# Fitting a nanobody to dephospho-CoA kinase

A phenylalanine on one of the target's helices stood out at this site, with nanobody side chains gathered around its ring. The target was dephospho-CoA kinase from Salisediminibacterium, possibly a single domain of it, and the binder was a 114-residue nanobody. All complexes were modelled, so structures and binding outcomes alike are predictions rather than measurements.

Target: MIIGLTGGIGTGKSTVSKMMRGFDWVVVDADVIARQVVEPHEPAFEAIVEAFGDDIVSEETGTINREKLGRIVFDDEEKRERLNSIVHPAVREAMKAEAEEAKDYGAEVVVMDIPLLIESDLFHMVERTVLVYAPEEQQIERVMERNGLTEDEVRARLRAQLPIEEKKQRVDDVIDNSGSLEELEAEVSAYVETIHNLLA

Starting nanobody: QVQLQESGGGLVQAGGSLRLSCAASGSLSSSFEVGWYRQAPGKQREFVAISIRGRTGYAGSVKGRFTISRDNAKNTVYLQMNSLEPEDTAVYYCNVGFEWGDYWGQGTQVTVSA

Modelled complex:
């Protein structure tokens, strides 16, 4: 079973993802893969260098100079579309391949950890969705504490995204992170048990 | 080089209005995060407004008075500032971000006199 894991800012999705790995669920992290597919010797890296030239490779690190590449594609929409046509399919294919590899090694559950699953309309990549939920006021409090942002900035950023209560209505399952860490562990453990019973 | 050029600042009396513009050297996509920040003398830069994928958000101190908008055909971001107060006096900065970059303008001074 492929489960899409998503959340909102300050809901604690990364904590839930870590707990799921503790239950031997395989987690495929979209943000990690997005960095990996453009590393040296990857097919997407080679395609980018072929398309944009060697000047966008850092002589110091051998990696893509993201500042140079960013400037080039910001100024030229056609080049930006070309870059996206290389990178976006590479990310999707790498996520699928990692999920298939995990299944080949006997994984019953693969989690695709996708922060913007709903906003990016990526439901077609997964079989079941779960939201890490926290009430809006807790999202605000946690982001203020973690990131040192003012309440005003956090509220503005929340307003620029899909509200958590709307996200809750668009997923199959909810893991409630409105309580303590111990309560969250119990929520995750119960969810894991529920999914395993569905597969049985 | 990516260039964001702000304009439209100046001196205005309290209660007045200004419209700031930020001309981008490149094409603005609806998926780009665009925003406005400001910095008063001796203070840290603070958030004013953000727009991404058709949604907007504002700092509480400017909500209802300021409106962010964009004209992607002109590669320009706007900040309409109404009912200006002396506390709005600052240098205003345009910001544009996407997966491959995060860019700032040089700033435009807004001064609101009593």
């Amino acid at each position: 079973m492929i489960i899409g894991l998503t959340g909102g800012i300050g809901t604690g999705k990364s904590t839930v993802s870590k707990m799921m790995r503790g239950f031997d669920w395989v987690v495929v992290d979209a943000d990690v893969i997005a960095r990996q597919v453009v590393e040296p010797h990857e097919p997407a890296f080679e395609a980018i260098v072929e398309a944009f030239g060697d000047d966008i490779v850092s002589e110091e690190t051998g990696t893509i100079n993201r500042e140079k590449l960013g400037r080039i594609v910001f100024d030229d929409e056609e080049k930006r579309e070309r870059l996206n046509s290389i990178v976006h399919p590479a990310v999707r294919e790498a996520m699928k391949a990692e999920a298939e590899e995990a299944k080949d090694y006997g994984a019953e559950v693969v989690v695709m950890d996708i922060p913007l699953l709903i906003e990016s309309d990526l439901f077609h990549m997964v079989e079941r969705t779960v939201l890490v939920y926290a009430p809006e006021e807790q999202q605000i409090e946690r982001v203020m504490e973690r990131n040192g942002l003012t309440e005003d900035e956090v509220r503005a950023r929340l307003r620029a995204q899909l509200p958590i209560e709307e996200k809750k209505q668009r997923v199959d399952d909810v893991i409630d992170n409105s309580g303590s860490l111990e309560e969250l562990e119990a929520e995750v453990s119960a969810y894991v048990e529920t999914i395993h019973n569905l597969l049985a | 080089q990516v260039q964001l050029q702000e304009s439209g600042g100046g001196l205005v009396q309290a209660g007045g209005s200004l419209r700031l513009s930020c001309a981008a050297s490149g094409s603005l996509s609806s998926s780009f995060e665009v925003g406005w920040y400001r910095q008063a003398p001796g203070k840290q830069r603070e958030f004013v407004a953000i727009s991404i994928r058709g949604r907007t958000g504002y700092a509480g101190s400017v909500k209802g008075r300021f409106t962010i908008s964009r004209d992607n055909a002109k590669n320009t971001v706007y900040l309409q500032m109404n009912s200006l107060e002396p506390e709005d006096t600052a240098v205003y900065y345009c910001n544009v971000g996407f997966e491959w970059g995060d860019y700032w303008g040089q700033g435009t001074q807004v001064t609101v006199s009593a």

Numbering runs sequentially along each chain, not by an antibody scheme. That phenylalanine, target Phe74, lay with Arg71 and Arg80 in a patch covered mainly by the binder's CDR1 and CDR3. A second patch, from target Asp152 to Pro163, faced CDR2 and nearby framework.

Each trial altered the template, the best design so far, and was compared with it. Below, substituted residues are always the binder's, and the residues they touch are the target's.

## Trial 1

Arg53Phe and Tyr58Glu changed CDR2, where Arg53 had grazed Leu116 and Tyr58 had brushed Asp152 and Ala156. The pair was predicted to be helpful and became the template. Phe53 packed against Glu119 and Ser120, and Glu58 made a backbone hydrogen bond to Arg159. These closer contacts may have outweighed a lost salt bridge between binder Glu33 and target Arg157.

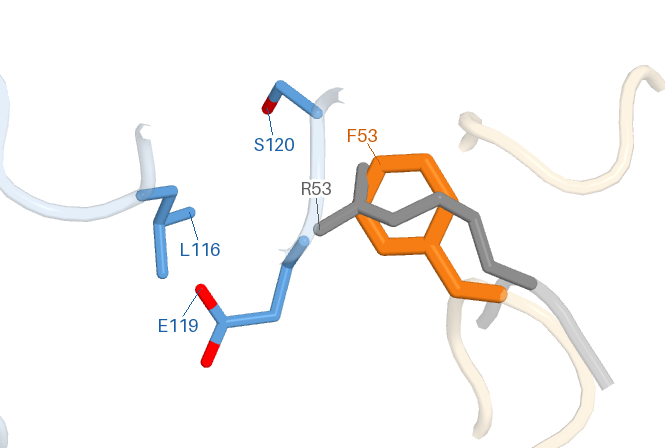
Arg53Phe beside target Leu116, Glu119 and Ser120, with the old side chain gray, the new one orange and the target's residues blue. The close-ups each come from a single predicted structure, whose polar contacts are dashed; the discussion ignores those that don't recur across predictions.

## Trial 2

Arg55Asn shortened a side chain that hydrogen-bonded to the backbone of Arg159 and Gln161 and lay along Ala160 to Leu162. Ala59Ser replaced a residue that grazed Ala156. The change was predicted to be harmless but no improvement, so the template stayed. Asn55 kept only the Ala160 contact. The returning Glu33 salt bridge and a hydrogen bond from binder Ser27 to target Glu77 may have compensated.

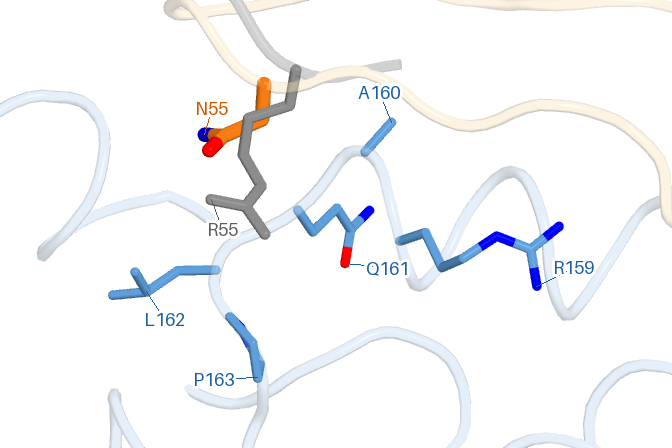
Arg55Asn beside target Arg159 through Pro163.

## Trial 3

Phe32Tyr in CDR1 and Tyr103Gln in CDR3 altered two rings resting on Phe74, the first also touching Arg80. Together they were predicted to be very harmful and were dropped. Tyr32 hydrogen-bonded to Arg80 but left Phe74, while Gln103 lay against Arg71 and Phe74. Weaker aromatic cover of Phe74 was a plausible cause.

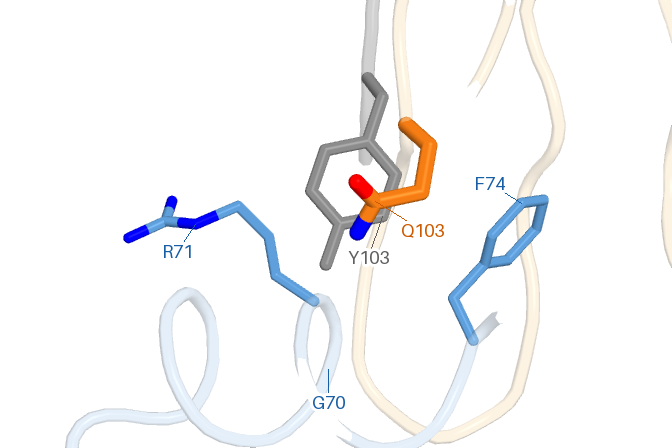
Tyr103Gln beside target Gly70, Arg71 and Phe74.

## Trial 4

Glu58Tyr, Phe98Ser and Asp102Ser came next. Glu58 had the backbone bond to Arg159, Phe98 nestled among Gly70, Val73, Phe74 and Arg80, and Asp102 had no lasting contact. The set, predicted to be severely harmful, was discarded. No reliable binding arrangement emerged. Serine probably could not fill the ring's space at position 98, although that substitution was not tested alone.

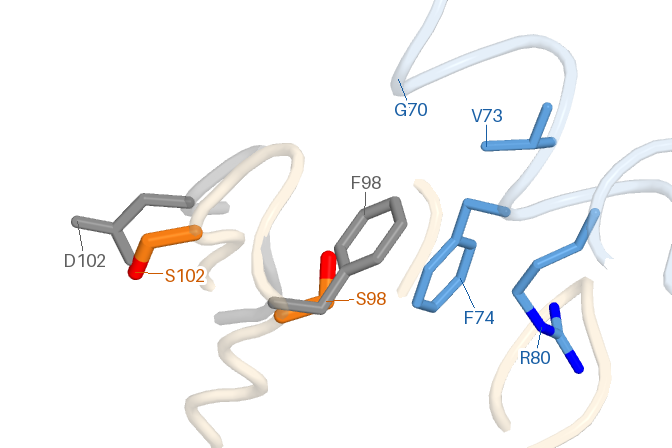
Phe98Ser and Asp102Ser with target Gly70, Val73, Phe74 and Arg80.

## Trial 5

Gly26Glu, Ser27Gly and Phe53Glu replaced, respectively, a glancing contact with Phe74 and Asp75, a hydrogen bond to Arg80, and packing on Glu119 and Ser120. They were predicted to be highly harmful, and the template stood. The complex could not be modelled with confidence. Both new glutamates might have been repelled by the target's nearby acidic residues.

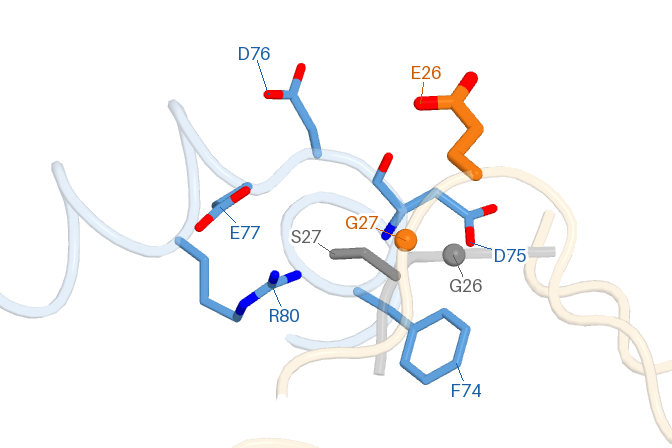
Ser27Gly and Gly26Glu near target Phe74, Asp75, Glu77 and Arg80.

## Trial 6

Ser27Tyr, Arg55Phe and Phe98Leu touched all three CDRs. Ser27 had bonded to Arg80, Arg55 to the backbone of Arg159 and Gln161, and Phe98 had sat against Val73 and Phe74. This combination was predicted to be very harmful and was rejected. The binder's placement became uncertain, perhaps because hydrogen bonds and aromatic packing were removed together.

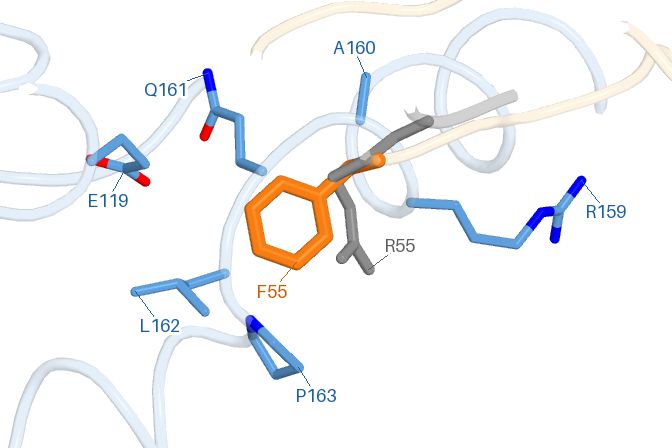
Arg55Phe near target Glu119 and Arg159 through Pro163.

## Trial 7

Gly26Ile and Leu28Phe enlarged CDR1, where Gly26 skimmed Phe74 and Asp75 and Leu28 leaned on Phe74. The pair was predicted to be strongly harmful and was not kept. It gave no dependable docked structure. The added bulk may have crowded Phe74, or the loop may have needed glycine's flexibility.

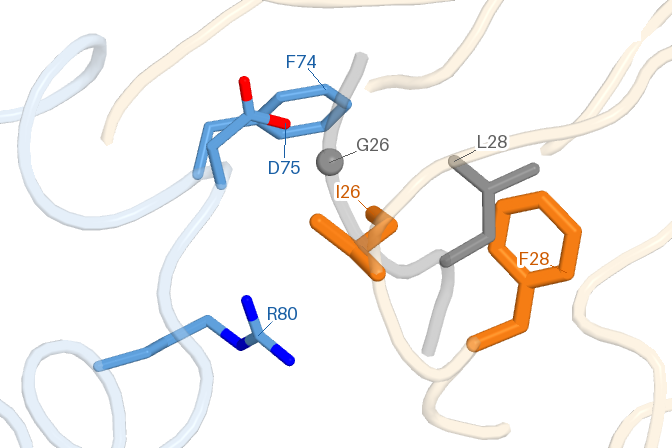
Gly26Ile and Leu28Phe beside target Phe74, Asp75 and Arg80.

## Trial 8

Val96Phe and Phe98Asn moved an aromatic ring along CDR3. Both original residues had pressed on Phe74, with Phe98 also reaching Gly70, Val73 and Arg80. Predicted to be severely harmful, the exchange was set aside. No convincing complex formed, suggesting that a ring at 96 could not stand in for one at 98.

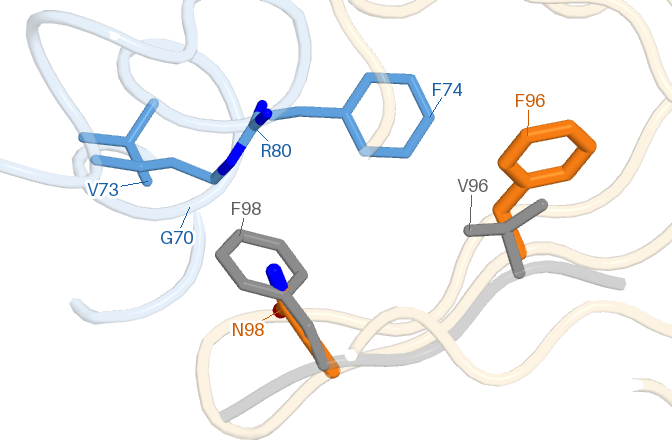
Phe98Asn and Val96Phe beside target Gly70, Val73, Phe74 and Arg80.

## Trial 9

Ser27Leu removed the hydroxyl at a position bonded to Arg80, and Gly57Leu added bulk where glycine had skimmed Ala156, Arg159 and Ala160. The two were predicted to be very harmful, leaving the template unchanged. The binder's position was unresolved. Leucine may have been too large for the gap at 57 or too nonpolar at 27.

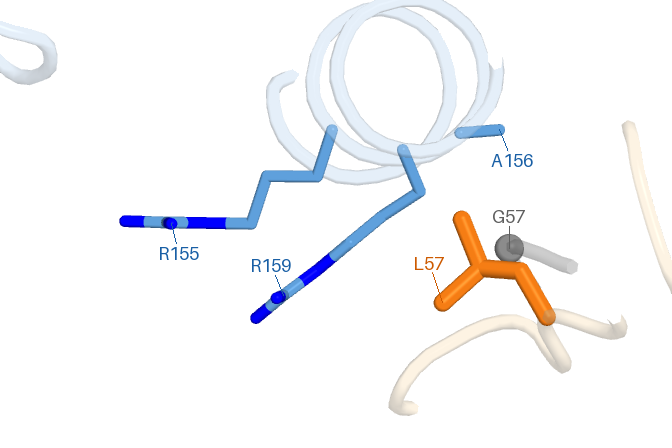
Gly57Leu near target Arg155, Ala156 and Arg159.

## Trial 10

Ser27Arg, Ser30Asn and Tyr103Phe were combined. Ser27 had bonded to Arg80, Ser30 had no regular partner, and Tyr103 had rested on Phe74. The trio was predicted to be helpful and was carried forward. Arg27 formed a salt bridge with Glu77 and a backbone hydrogen bond to Arg80. Phe103 covered Arg71 and Phe74, binder Gln3 took over from Val2 against the same pair, and Asn30 stayed unengaged. Charge pairing and broader packing probably both contributed.

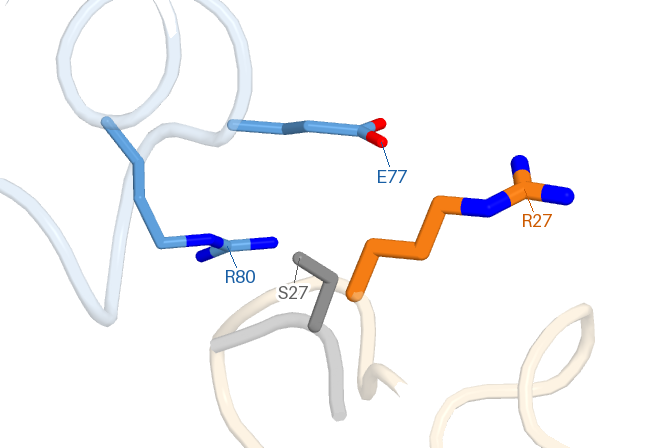
Ser27Arg beside target Glu77 and Arg80.

## Trial 11

Ile50Trp enlarged a residue lying against Arg157, and Glu58Gln neutralized the one bonded to Arg159. They were predicted to be harmful and were not adopted. Trp50 reached both Arg157 and Ala160, and Gln58 kept the backbone bond, so the contacts did not explain the decline. Crowding or the loss of negative charge near target arginines remained possible.

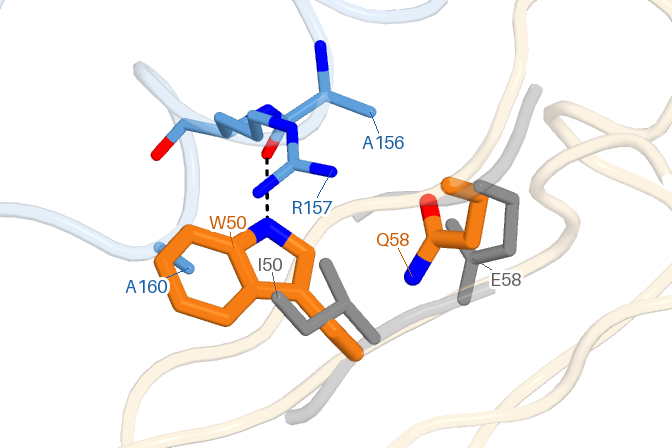
Ile50Trp and Glu58Gln with target Ala156, Arg157 and Ala160.

## Trial 12

Ile52Met, Thr56Trp and Phe103Leu followed. Ile52 had touched Ala160, Thr56 had grazed Arg159 and Ala160, and Phe103 had spanned Arg71 and Phe74. The set was predicted to be harmful, so the template held. Met52 shifted to Leu116, and Trp56 gained nothing. Leu103 retained only Phe74, which binder Val96 no longer reached, and this thinner packing may have been the cost.

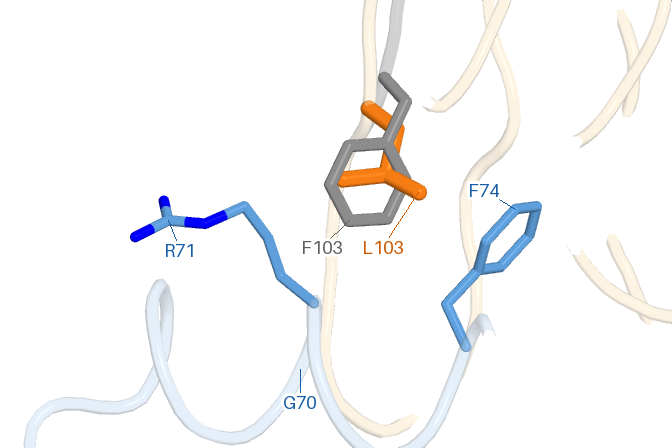
Phe103Leu beside target Gly70, Arg71 and Phe74.

## Trial 13

Arg27Tyr, Leu28Asp and Ile50Phe replaced residues engaging Glu77, Phe74 and Arg157, respectively. This group was predicted to be highly harmful and was abandoned. No trustworthy complex resulted. Losing the salt bridge while placing a carboxylate beside a hydrophobic ring was a likely burden.

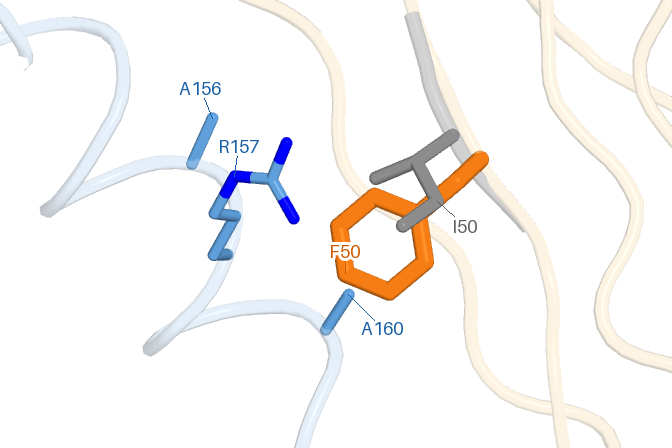
Ile50Phe beside target Ala156, Arg157 and Ala160.

## Trial 14

Gly26Arg, Ile50Val and Arg55Trp altered a light contact with Phe74 and Asp75, the packing on Arg157, and the bonds to the backbone of Arg159 and Gln161. They were predicted to be very harmful and went no further. Docking was again uncertain. Every replacement of Gly26 had now ended this way, hinting at a need for glycine, though other substitutions always came along.

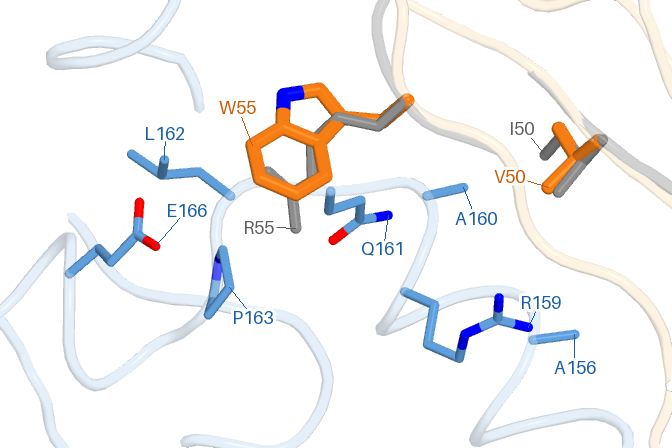
Arg55Trp and Ile50Val near target Ala156 and Arg159 through Pro163.

## Trial 15

Glu33Arg reversed a charge that, in this template, paired with Arg157. Glu58Tyr restored the starting residue at the position bonded to Arg159. The pair was predicted to be harmful and was dropped. Arg33 found no stable partner, Tyr58 only brushed Asp152 and Ala156, and binder Tyr37 lost its hydrogen bond to Arg157. Removing two acids probably suited these arginines poorly.

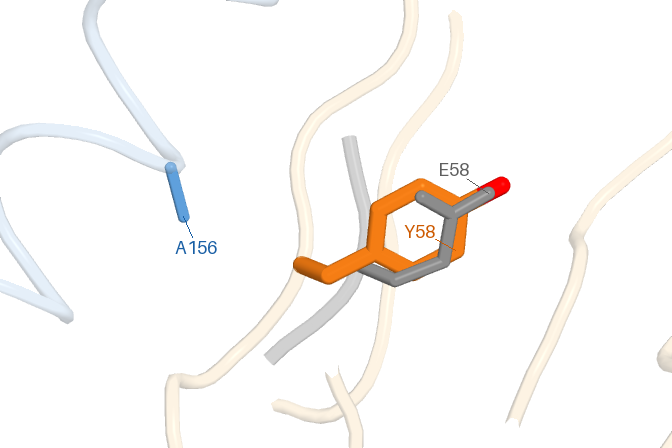
Glu58Tyr near target Ala156.

## Trial 16

Leu28Phe and Phe32Trp enlarged two residues on Phe74, the latter also touching Arg80. Predicted to be harmful, they were not retained. Trp32 kept both contacts, but Phe28 disengaged and binder Phe98 lost Arg80. The larger rings seemed to disturb an already close fit.

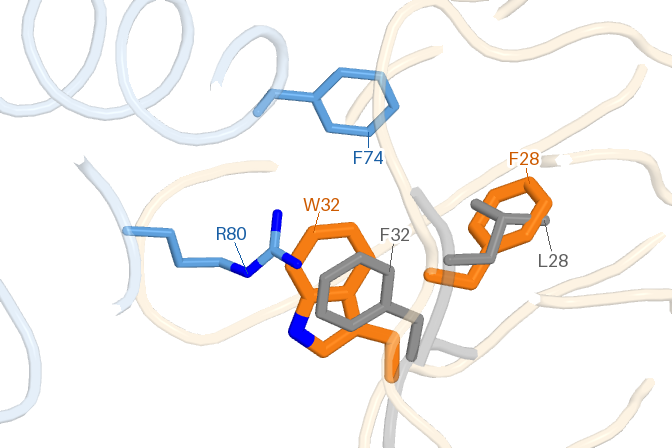
Phe32Trp and Leu28Phe beside target Phe74 and Arg80.

## Trial 17

Phe32Val shrank the residue against Phe74 and Arg80, and Phe53Leu replaced a ring that by now only grazed Glu119. The change was predicted to be strongly harmful, and the template remained. Val32 lost its contacts and binder Phe98 left Arg80, whereas Leu53 still grazed Glu119. That pointed to position 32 as the likelier cause.

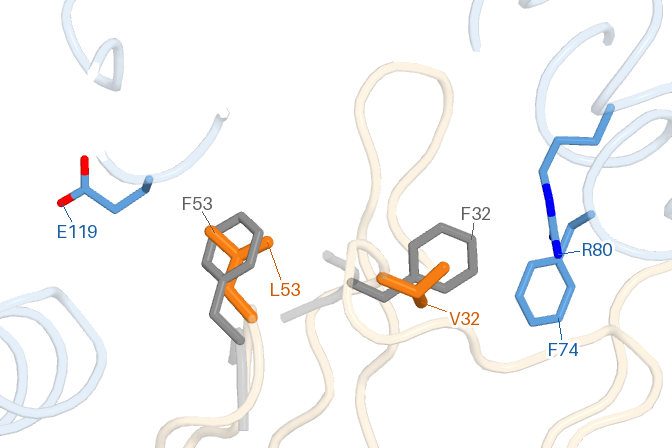
Phe32Val and Phe53Leu with target Phe74, Arg80 and Glu119.

## Trial 18

Ser31Thr changed a CDR1 residue with no consistent contact, and Ala59Leu extended a CDR2 residue just within reach of Asp152 and Ala156. The pair was predicted to be helpful and became the template. Thr31 stayed clear of the target, while Leu59 packed along Asp152 and Glu153. Binder Ser61 gained a backbone hydrogen bond to Asp152, and binder Phe47 reached Arg157. A snugger fit on this helix probably offset the loss of the Glu33 salt bridge.

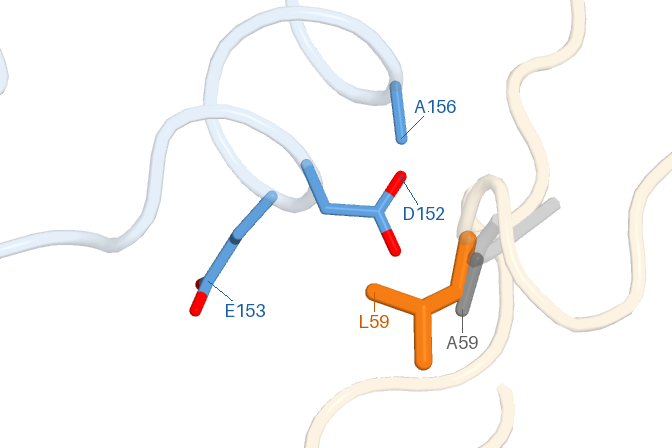
Ala59Leu beside target Asp152, Glu153 and Ala156.

## The resulting design

The best design came from trial 18 and carried Ser27Arg, Ser30Asn, Ser31Thr, Arg53Phe, Tyr58Glu, Ala59Leu and Tyr103Phe. It was predicted to bind far better than the starting nanobody, with a confidently modelled interface.

Final nanobody: QVQLQESGGGLVQAGGSLRLSCAASGRLSNTFEVGWYRQAPGKQREFVAISIFGRTGELGSVKGRFTISRDNAKNTVYLQMNSLEPEDTAVYYCNVGFEWGDFWGQGTQVTVSA

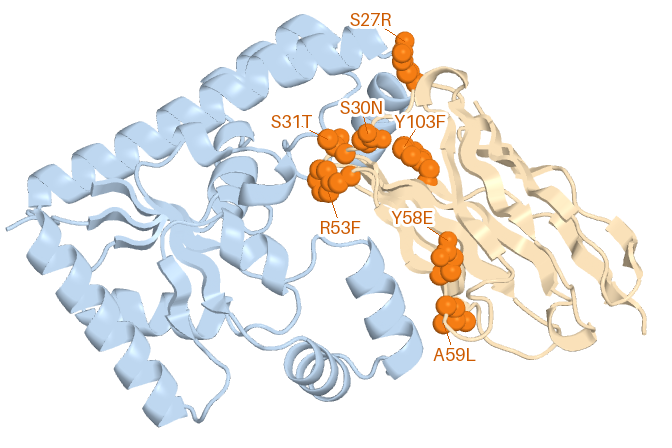
The whole final complex, with the target pale blue, the binder pale orange and side chains that differ from the start as orange spheres.

## What the predictions favored

Around target Phe74, the predictions favored a close hydrophobic cluster on the binder: phenylalanines at 32, 98 and 103, supported by Leu28 and Val96. Binder Trp100, never varied, extended this packing to target Arg66, Leu69 and Leu83. At the edge, arginine at binder position 27 suited target Glu77, although the final model showed packing there rather than a salt bridge.

On the second patch, they favored binder Glu58 near target Arg159, Leu59 along target Asp152 and Glu153, and Phe53 toward target Leu116 and Glu119. Binder Arg55 bonded to the target's backbone, but a design with asparagine there did about as well.

Since substitutions always came in groups, these preferences remain inferences. The predictions argued against shrinking, enlarging or adding polarity to the binder's cluster around target Phe74, replacing binder Gly26 or Gly57, putting large rings at binder position 50, and turning positive charge toward target Arg157.